The target is a coil containing protein from unclassified Zobellviridae, possibly a single domain of it.

Target sequence: MSISKSKIQKLVVVKRDLTRLEATKAALGVNKSYNRDKDIHLISEALIAAINERKELYWKLCEEVYNA

Starting antibody Fv, numbered sequentially along each chain: VH: EVQLQQSGAELVRPGALVKLSCKASGFTVTDYPIHWVKQRPEQGLEWIGWIHTGHGIRIYDPRFRGKASITADTSSNTAYLQLSSLTSEDAAVYYCATTSEFSPDPMAYWGQGTTLTVSA VL: DIQMTQSPSSLFASLGGKVTITCKASQDIYILLAWFQHKPGKGPRLLIHYASTLQPGIPSRFSGSGSGRDYSFSISNLEPEDIATYYCLQDIITYTFGGGTKLEIK

All structures here are modeled, and every effect on binding is a prediction drawn from them rather than a measurement.

With alanine in place of heavy-chain Ile57 and aspartate in place of heavy-chain Ser103, the interface is predicted to become weaker than in the starting design. Ile57, in CDR-H2, lies against the target's Trp59, Cys62, Glu63 and Tyr66, whereas Ser103, in CDR-H3, has no stable partner. The candidate cannot be placed reliably on the target. Lost hydrophobic bulk is a plausible cause, although the added charge may contribute. The starting design remains the current lead.

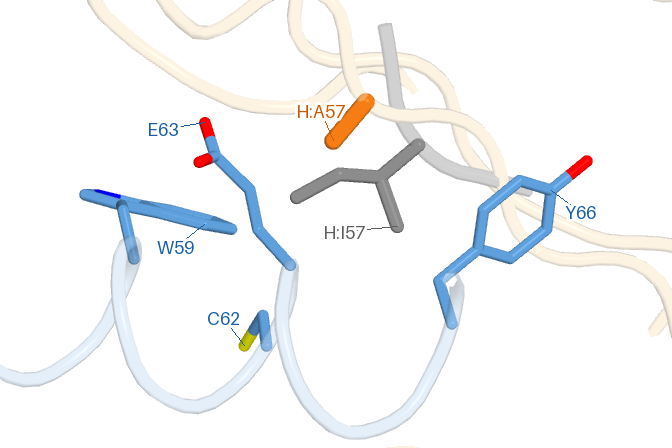
Alanine in place of heavy-chain Ile57 beside target Trp59, Cys62, Glu63 and Tyr66, with the old side chain gray, the new one orange and target residues blue. Throughout, dashed lines are the polar contacts of just the one model drawn; some don't hold up in repeat predictions, and the text doesn't count them.

If phenylalanine in place of heavy-chain Trp50 and isoleucine in place of heavy-chain His55 are introduced, binding is expected to weaken. Both original CDR-H2 rings rest against the target's Trp59, and Trp50 also reaches Cys62. Again no dependable binding geometry emerges. The swaps shrink one ring and remove the other, suggesting that this patch needs shape as well as hydrophobicity.

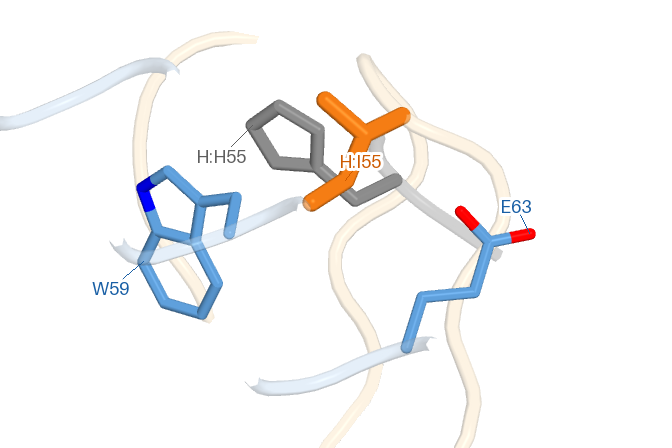
Isoleucine in place of heavy-chain His55, near target Trp59 and Glu63.

The binder bearing serine in place of heavy-chain Gly56 and alanine in place of light-chain Tyr50 is predicted to perform like the current lead. Serine loses glycine's marginal contact with the target's Tyr66. Tyr50, in CDR-L2, covers the target's Arg16 and Thr19, while alanine only grazes Thr19. The ring therefore seems dispensable at this stage, but neither swap is kept.

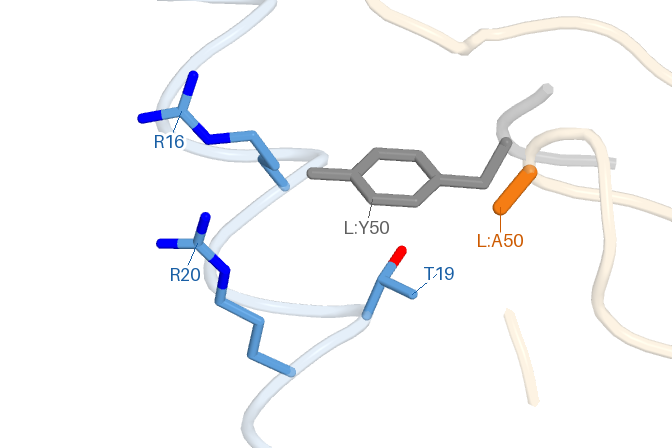
Alanine in place of light-chain Tyr50, near target Arg16, Thr19 and Arg20.

Leucine in place of heavy-chain Phe102, with arginine in place of heavy-chain Ser103, leaves an equally good binder in the model. Leucine brushes the target's Glu22 and Lys55 just as phenylalanine does, and arginine, like serine, finds no lasting partner. These CDR-H3 side chains are probably too loosely engaged to matter much, and the current lead stands.

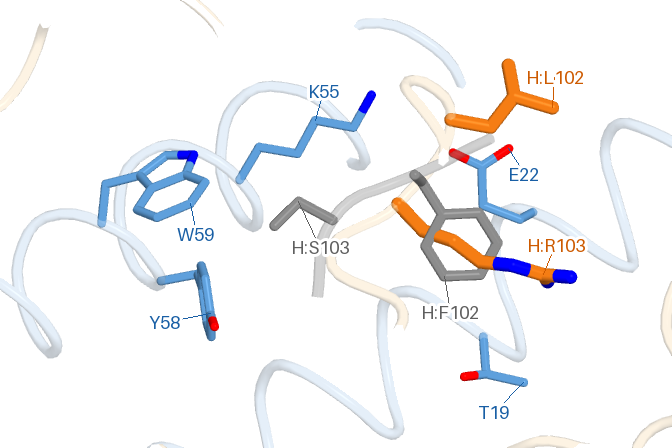
Leucine in place of heavy-chain Phe102 and arginine in place of heavy-chain Ser103, near target Thr19, Glu22, Lys55, Tyr58 and Trp59.

With glutamine in place of heavy-chain Arg58 and threonine in place of light-chain Ile92, the computed interface is neither stronger nor weaker. Glutamine gives up a faint contact with the target's Tyr66. Threonine, in CDR-L3, exchanges the target's Ile8 and Leu11 for Val12 and keeps the backbone hydrogen bond to Lys15. Neighboring light-chain Ile93 takes over target Ile8 and gains a backbone hydrogen bond to Tyr66, though it releases Cys62. Gains and losses appear to balance, and the swaps are set aside.

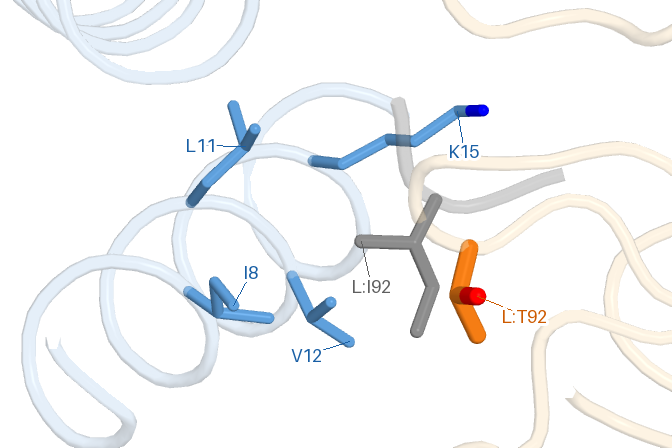
Threonine in place of light-chain Ile92, near target Ile8, Leu11, Val12 and Lys15.

If the light chain receives valine in place of Leu32 and phenylalanine in place of Asp91, binding is predicted to improve. Valine, in CDR-L1, retains the target's Val12 but no longer reaches Lys15. Position 91 hydrogen-bonds to that lysine through its backbone, so the bond survives the loss of the acid. New contacts join light-chain Tyr30 and Ile31 to target Gln9 and Arg16 respectively, and heavy-chain Arg58 hydrogen-bonds to target Tyr66. The pair may let the loops settle more closely, and this candidate becomes the current lead.

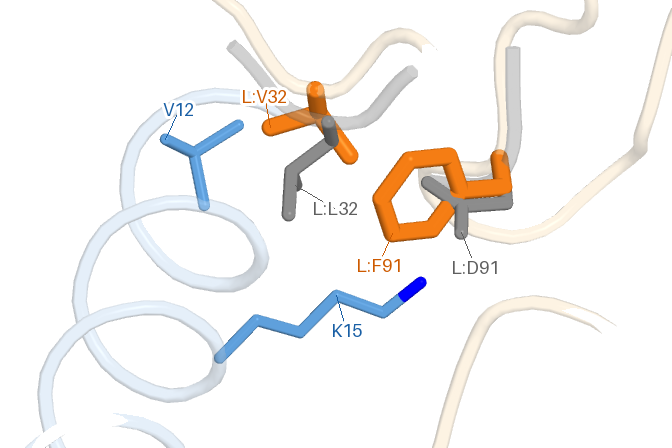
Valine in place of light-chain Leu32 and phenylalanine in place of light-chain Asp91, beside target Val12 and Lys15.

The binder bearing arginine in place of heavy-chain His55 and aspartate in place of light-chain Phe91 is predicted to underperform the current lead. Arginine stays against the target's Trp59 and adds a salt bridge to Glu56, while aspartate preserves the backbone bond to Lys15. However, light-chain Ile31 leaves target Arg16, light-chain Tyr50 loses a hydrogen bond to target Thr19, and heavy-chain Ile59 leaves target Val65. The salt bridge and other new contacts apparently fail to compensate, though either swap could be responsible.

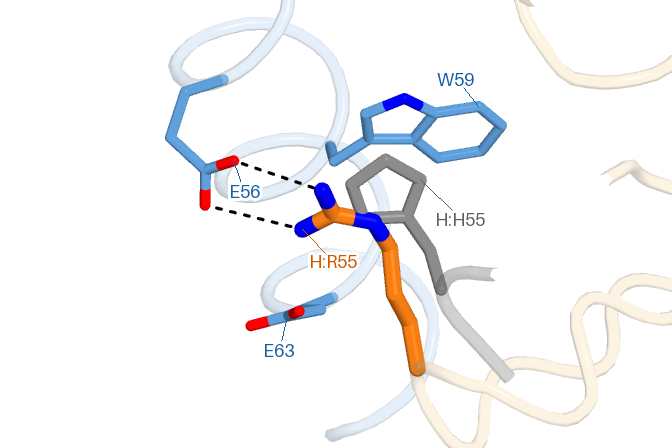
Arginine in place of heavy-chain His55, near target Glu56, Trp59 and Glu63.

Valine in place of heavy-chain Ile57, with leucine in place of heavy-chain Ile59, leaves a much weaker binder in the model. Leucine preserves contact with the target's Val65 and Tyr66. The shorter valine keeps Cys62 and Glu63 but loses Trp59 and Tyr66, and the bond from heavy-chain Arg58 to target Tyr66 disappears. Together with the earlier alanine, this suggests that position 57 needs isoleucine's reach, although neither swap appears alone.

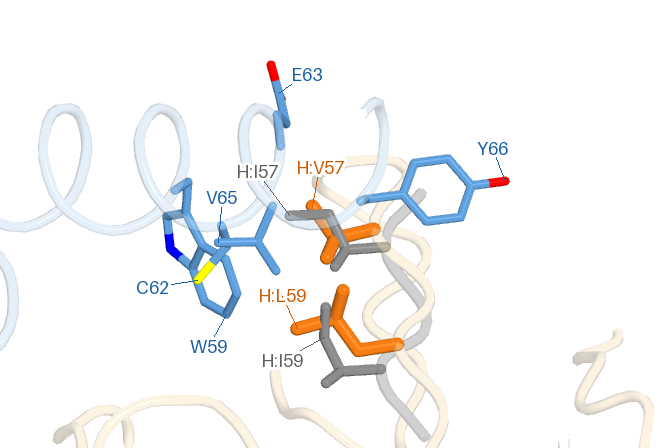
Valine in place of heavy-chain Ile57 and leucine in place of heavy-chain Ile59, against target Trp59, Cys62, Glu63, Val65 and Tyr66.

With leucine in place of light-chain Val32 and proline in place of light-chain Thr94, the interface is expected to become far weaker. Leucine regains the target's Lys15 alongside Val12, and proline loses a glancing contact with Ile3. Elsewhere, heavy-chain Ile57 withdraws from target Cys62 and Tyr66, and heavy-chain Arg58 loses its bond to that tyrosine. Proline may distort CDR-L3, or leucine may crowd light-chain Phe91.

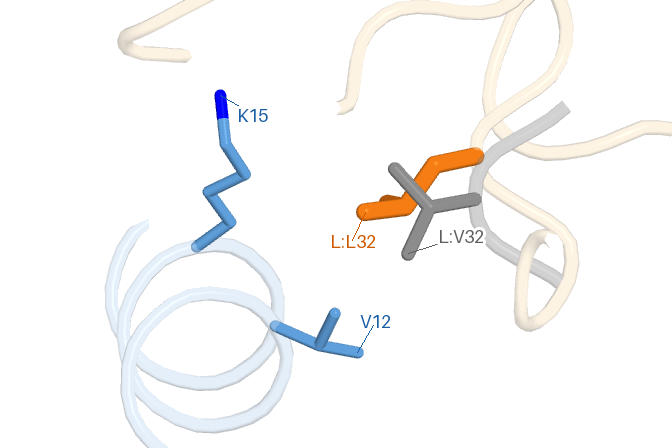
Leucine in place of light-chain Val32, beside target Val12 and Lys15.

If alanine in place of light-chain Ile92 and tyrosine in place of light-chain Ile93 are introduced, predicted binding weakens sharply. Ile92 contacts the target's Ile8, Leu11 and Val12 and bonds through its backbone to Lys15, whereas alanine merely skims Val12 and Lys15. Tyrosine turns to target Ile8 and Val12, abandoning Leu11, Cys62 and Val65. CDR-L3 thus stops spanning the two helical stretches, a role that probably suits aliphatic side chains.

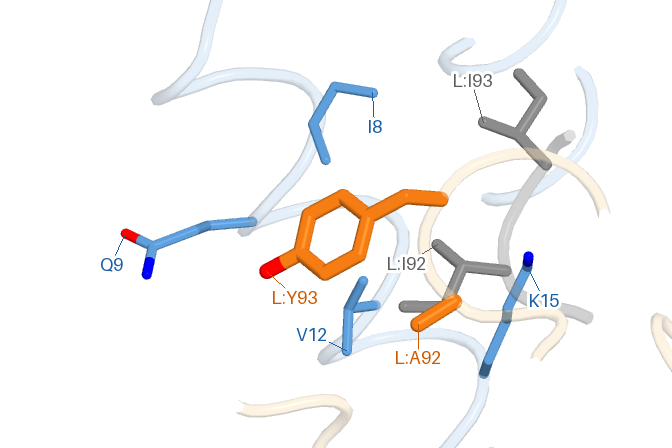
Alanine in place of light-chain Ile92 and tyrosine in place of light-chain Ile93, near target Ile8, Gln9, Val12 and Lys15, with the old binder overlaid on the new pose.

The binder bearing serine in place of light-chain Tyr30 and tyrosine in place of light-chain Val32 falls short of the current lead in the prediction. Serine surrenders contact with the target's Ile8, Gln9 and Val12, including a hydrogen bond to Gln9. The new tyrosine leaves Val12 and hydrogen-bonds to target Thr19 and the backbone of Lys15 and Arg16. The binder shifts, and heavy-chain contacts with target Cys62, Val65 and Tyr66 are lost, which may outweigh the new bonds.

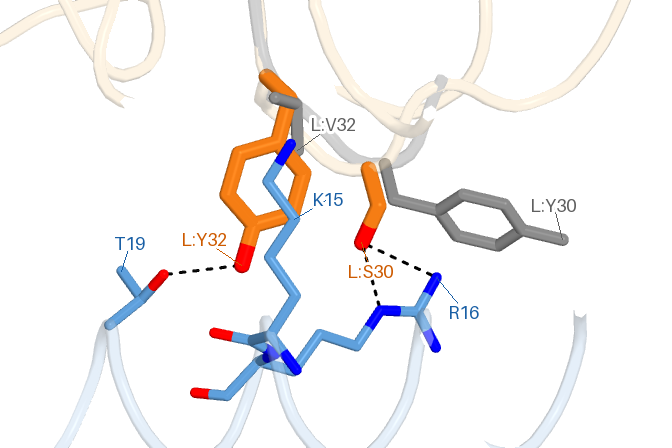
Serine in place of light-chain Tyr30 and tyrosine in place of light-chain Val32, near target Lys15, Arg16 and Thr19, with the old binder overlaid on the new pose.

Aspartate in place of heavy-chain Ser100, with phenylalanine in place of light-chain Tyr30, leaves predicted binding about the same. Neither residue at position 100 engages the target consistently. Phenylalanine loses the target's Ile8 and the hydrogen bond to Gln9 but still covers Gln9 and Val12, while heavy-chain Phe102 gains target Glu22. The ring seems to matter more than its hydroxyl. The current lead is unchanged.

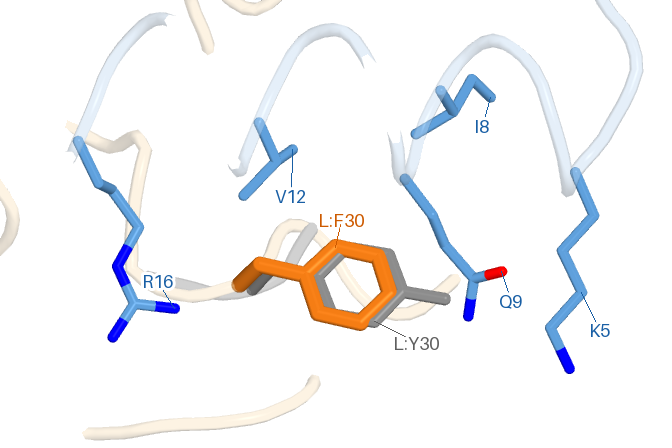
Phenylalanine in place of light-chain Tyr30, near target Lys5, Ile8, Gln9, Val12 and Arg16.

With phenylalanine in place of light-chain Tyr30 and asparagine in place of light-chain Thr94, the modeled interface becomes weaker. Here phenylalanine holds the target's Ile8 and Val12 but not Gln9, and asparagine loses the slight contact with Ile3. Heavy-chain Arg58 and Ile59 lose target Tyr66 and Val65 respectively. Since the preceding candidate tolerates phenylalanine, suspicion falls on position 94, where threonine may support the loop's shape.

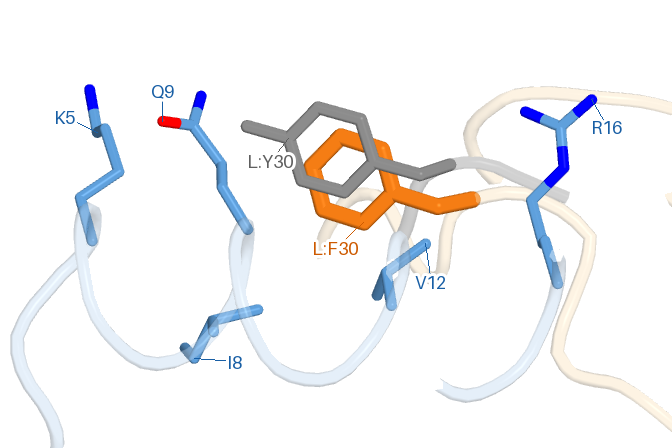
Phenylalanine in place of light-chain Tyr30, shown with target Lys5, Ile8, Gln9, Val12 and Arg16.

If the heavy chain takes aspartate in place of Ser100 and leucine in place of Pro106, and the light chain takes leucine in place of Ile93 and lysine in place of Tyr95, binding is expected to improve. Positions 100 and 106 have no persistent target contact before or after. Leu93 keeps the target's Cys62 and Val65 and trades Leu11 for Tyr66. Lys95 puts a like charge beside target Lys15, which tyrosine only grazes, so its contacts do not explain the gain. Heavy-chain Tyr60 and Phe102 form backbone hydrogen bonds to target Tyr66 and Thr19 respectively, and Phe102 gains target Glu22. These may offset heavy-chain Ile57 losing target Cys62 and Tyr66, and heavy-chain Arg58 losing its bond to Tyr66. No swap can be credited individually, and all enter the current lead.

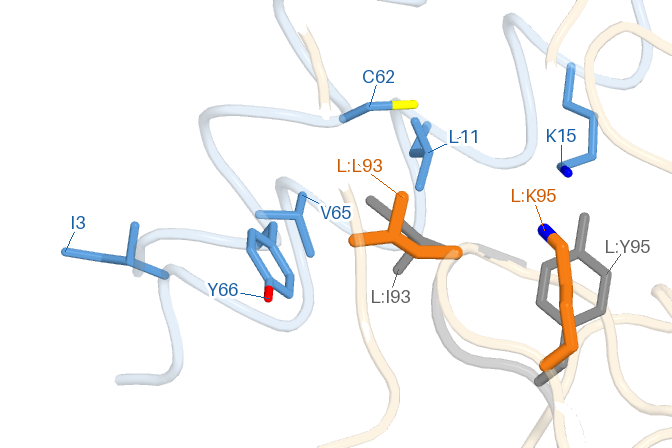
Leucine in place of light-chain Ile93 and lysine in place of light-chain Tyr95, near target Ile3, Leu11, Lys15, Cys62, Val65 and Tyr66.

The binder bearing asparagine in place of heavy-chain Arg58 and glutamate in place of heavy-chain Asp105 is predicted to fall far behind the current lead. Position 58 stays at the fringe of the target's Tyr66. Glutamate preserves aspartate's salt bridge to target Lys15 and hydrogen bond to Tyr58, but heavy-chain Trp50, Phe102 and Pro104 lose target Cys62, Ala26 and Lys15 respectively. The longer acid may displace CDR-H3 to make the same bonds, although asparagine cannot be excluded.

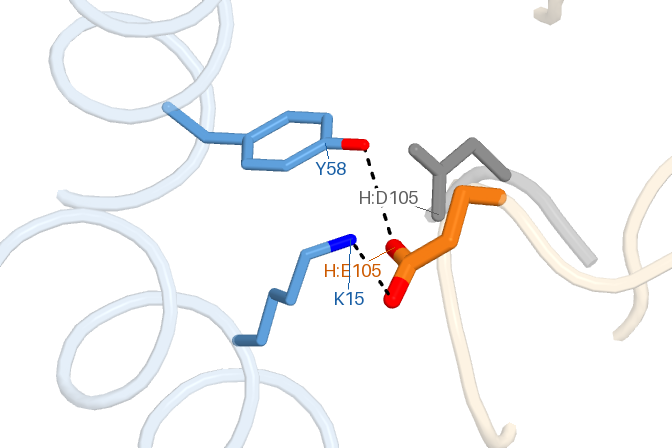
Glutamate in place of heavy-chain Asp105, beside target Lys15 and Tyr58.

Threonine in place of heavy-chain Ser103, with tryptophan in place of light-chain Phe91, leaves a stronger binder in the model. Threonine, like serine, only brushes the target's Thr19. Tryptophan keeps both the backbone bond to target Lys15 and the contact with that residue, and light-chain Tyr50 gains a hydrogen bond to the same lysine's backbone. A broader ring may enclose the lysine better, though the contacts change little and threonine may contribute. Both swaps join the current lead.

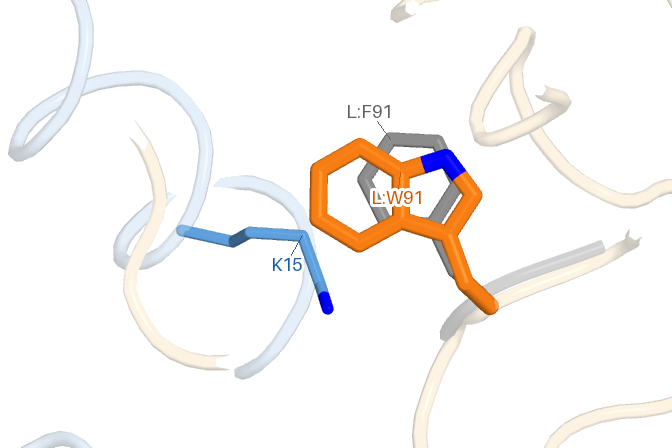
Tryptophan in place of light-chain Phe91, beside target Lys15.

With asparagine in place of heavy-chain Pro104 and arginine in place of light-chain Lys95, the interface is predicted to become weaker. Proline nestles among the target's Lys15, Leu18, Tyr58 and Trp59, whereas asparagine makes only tenuous contacts there. Arginine retains the positive charge near target Lys15. Despite some new light-chain contacts, losing a rigid, nonpolar residue between the helices is the likelier cost.

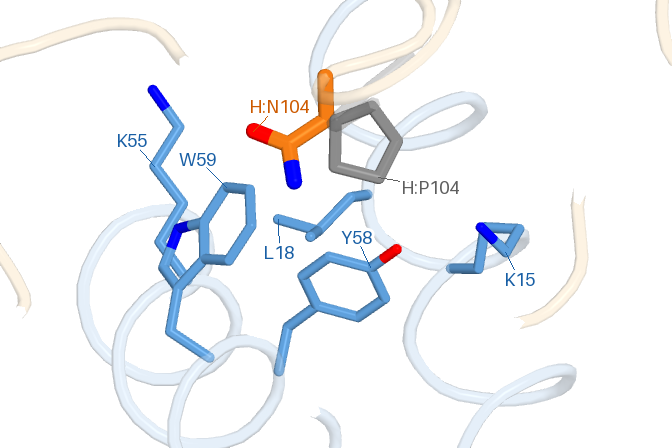
Asparagine in place of heavy-chain Pro104, near target Lys15, Leu18, Lys55, Tyr58 and Trp59.

If phenylalanine is introduced in place of both light-chain Tyr30 and light-chain Tyr50, binding is expected to stay about the same. Hydrogen bonds to the target's Gln9, Thr19 and Lys15 backbone disappear, but Phe30 still covers target Gln9 and Val12, and Phe50 covers target Lys15, Arg16 and Thr19. The hydroxyls appear to add little, perhaps because water satisfies these polar groups equally well. The current lead keeps its tyrosines.

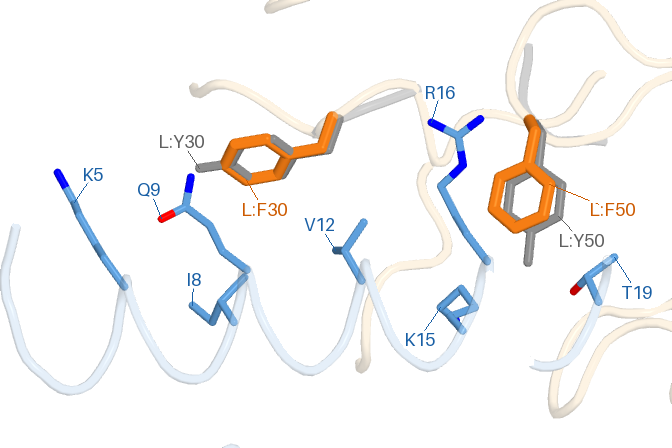
Phenylalanine in place of light-chain Tyr30 and Tyr50, near target Lys5, Ile8, Gln9, Val12, Lys15, Arg16 and Thr19.

The best design overall carries heavy-chain Asp100, Thr103 and Leu106 with light-chain Val32, Trp91, Leu93 and Lys95. It is predicted to bind far better than the starting design, and its interface is modeled with confidence.

Final sequence: VH: EVQLQQSGAELVRPGALVKLSCKASGFTVTDYPIHWVKQRPEQGLEWIGWIHTGHGIRIYDPRFRGKASITADTSSNTAYLQLSSLTSEDAAVYYCATTDEFTPDLMAYWGQGTTLTVSA VL: DIQMTQSPSSLFASLGGKVTITCKASQDIYIVLAWFQHKPGKGPRLLIHYASTLQPGIPSRFSGSGSGRDYSFSISNLEPEDIATYYCLQWILTKTFGGGTKLEIK

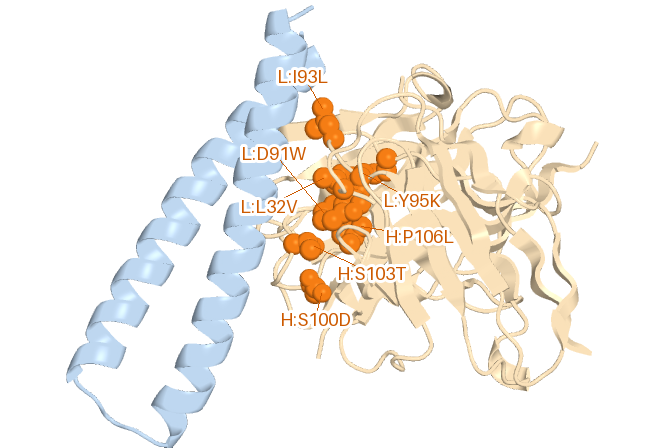
The final complex, with the target pale blue, the binder pale orange and side chains that differ from the start as orange spheres.

The predictions favor a binder that grips both helical stretches of this target with closely fitted, largely nonpolar side chains. Around the target's Trp59, Cys62, Val65 and Tyr66, they favor rings at heavy-chain 50 and 55, isoleucines at heavy-chain 57 and 59, and an aliphatic residue at light-chain 93. Around target Lys15 and Tyr58, they favor proline at heavy-chain 104, the short acid at heavy-chain 105, and a large aromatic at light-chain 91, with backbone hydrogen bonds from light-chain 91 and 92. Near target Val12, they favor a ring at light-chain 30 and compact branched residues at light-chain 32 and 92, while the hydroxyls at light-chain 30 and 50 appear optional.

Because the swaps come in groups, these preferences remain inferences. On that basis, the predictions disfavor trimming the CDR-H2 side chains around target Trp59, replacing light-chain Thr94, placing a bulky ring at light-chain 32 or 93, and gaining a salt bridge or hydrogen bond at the expense of the surrounding fit.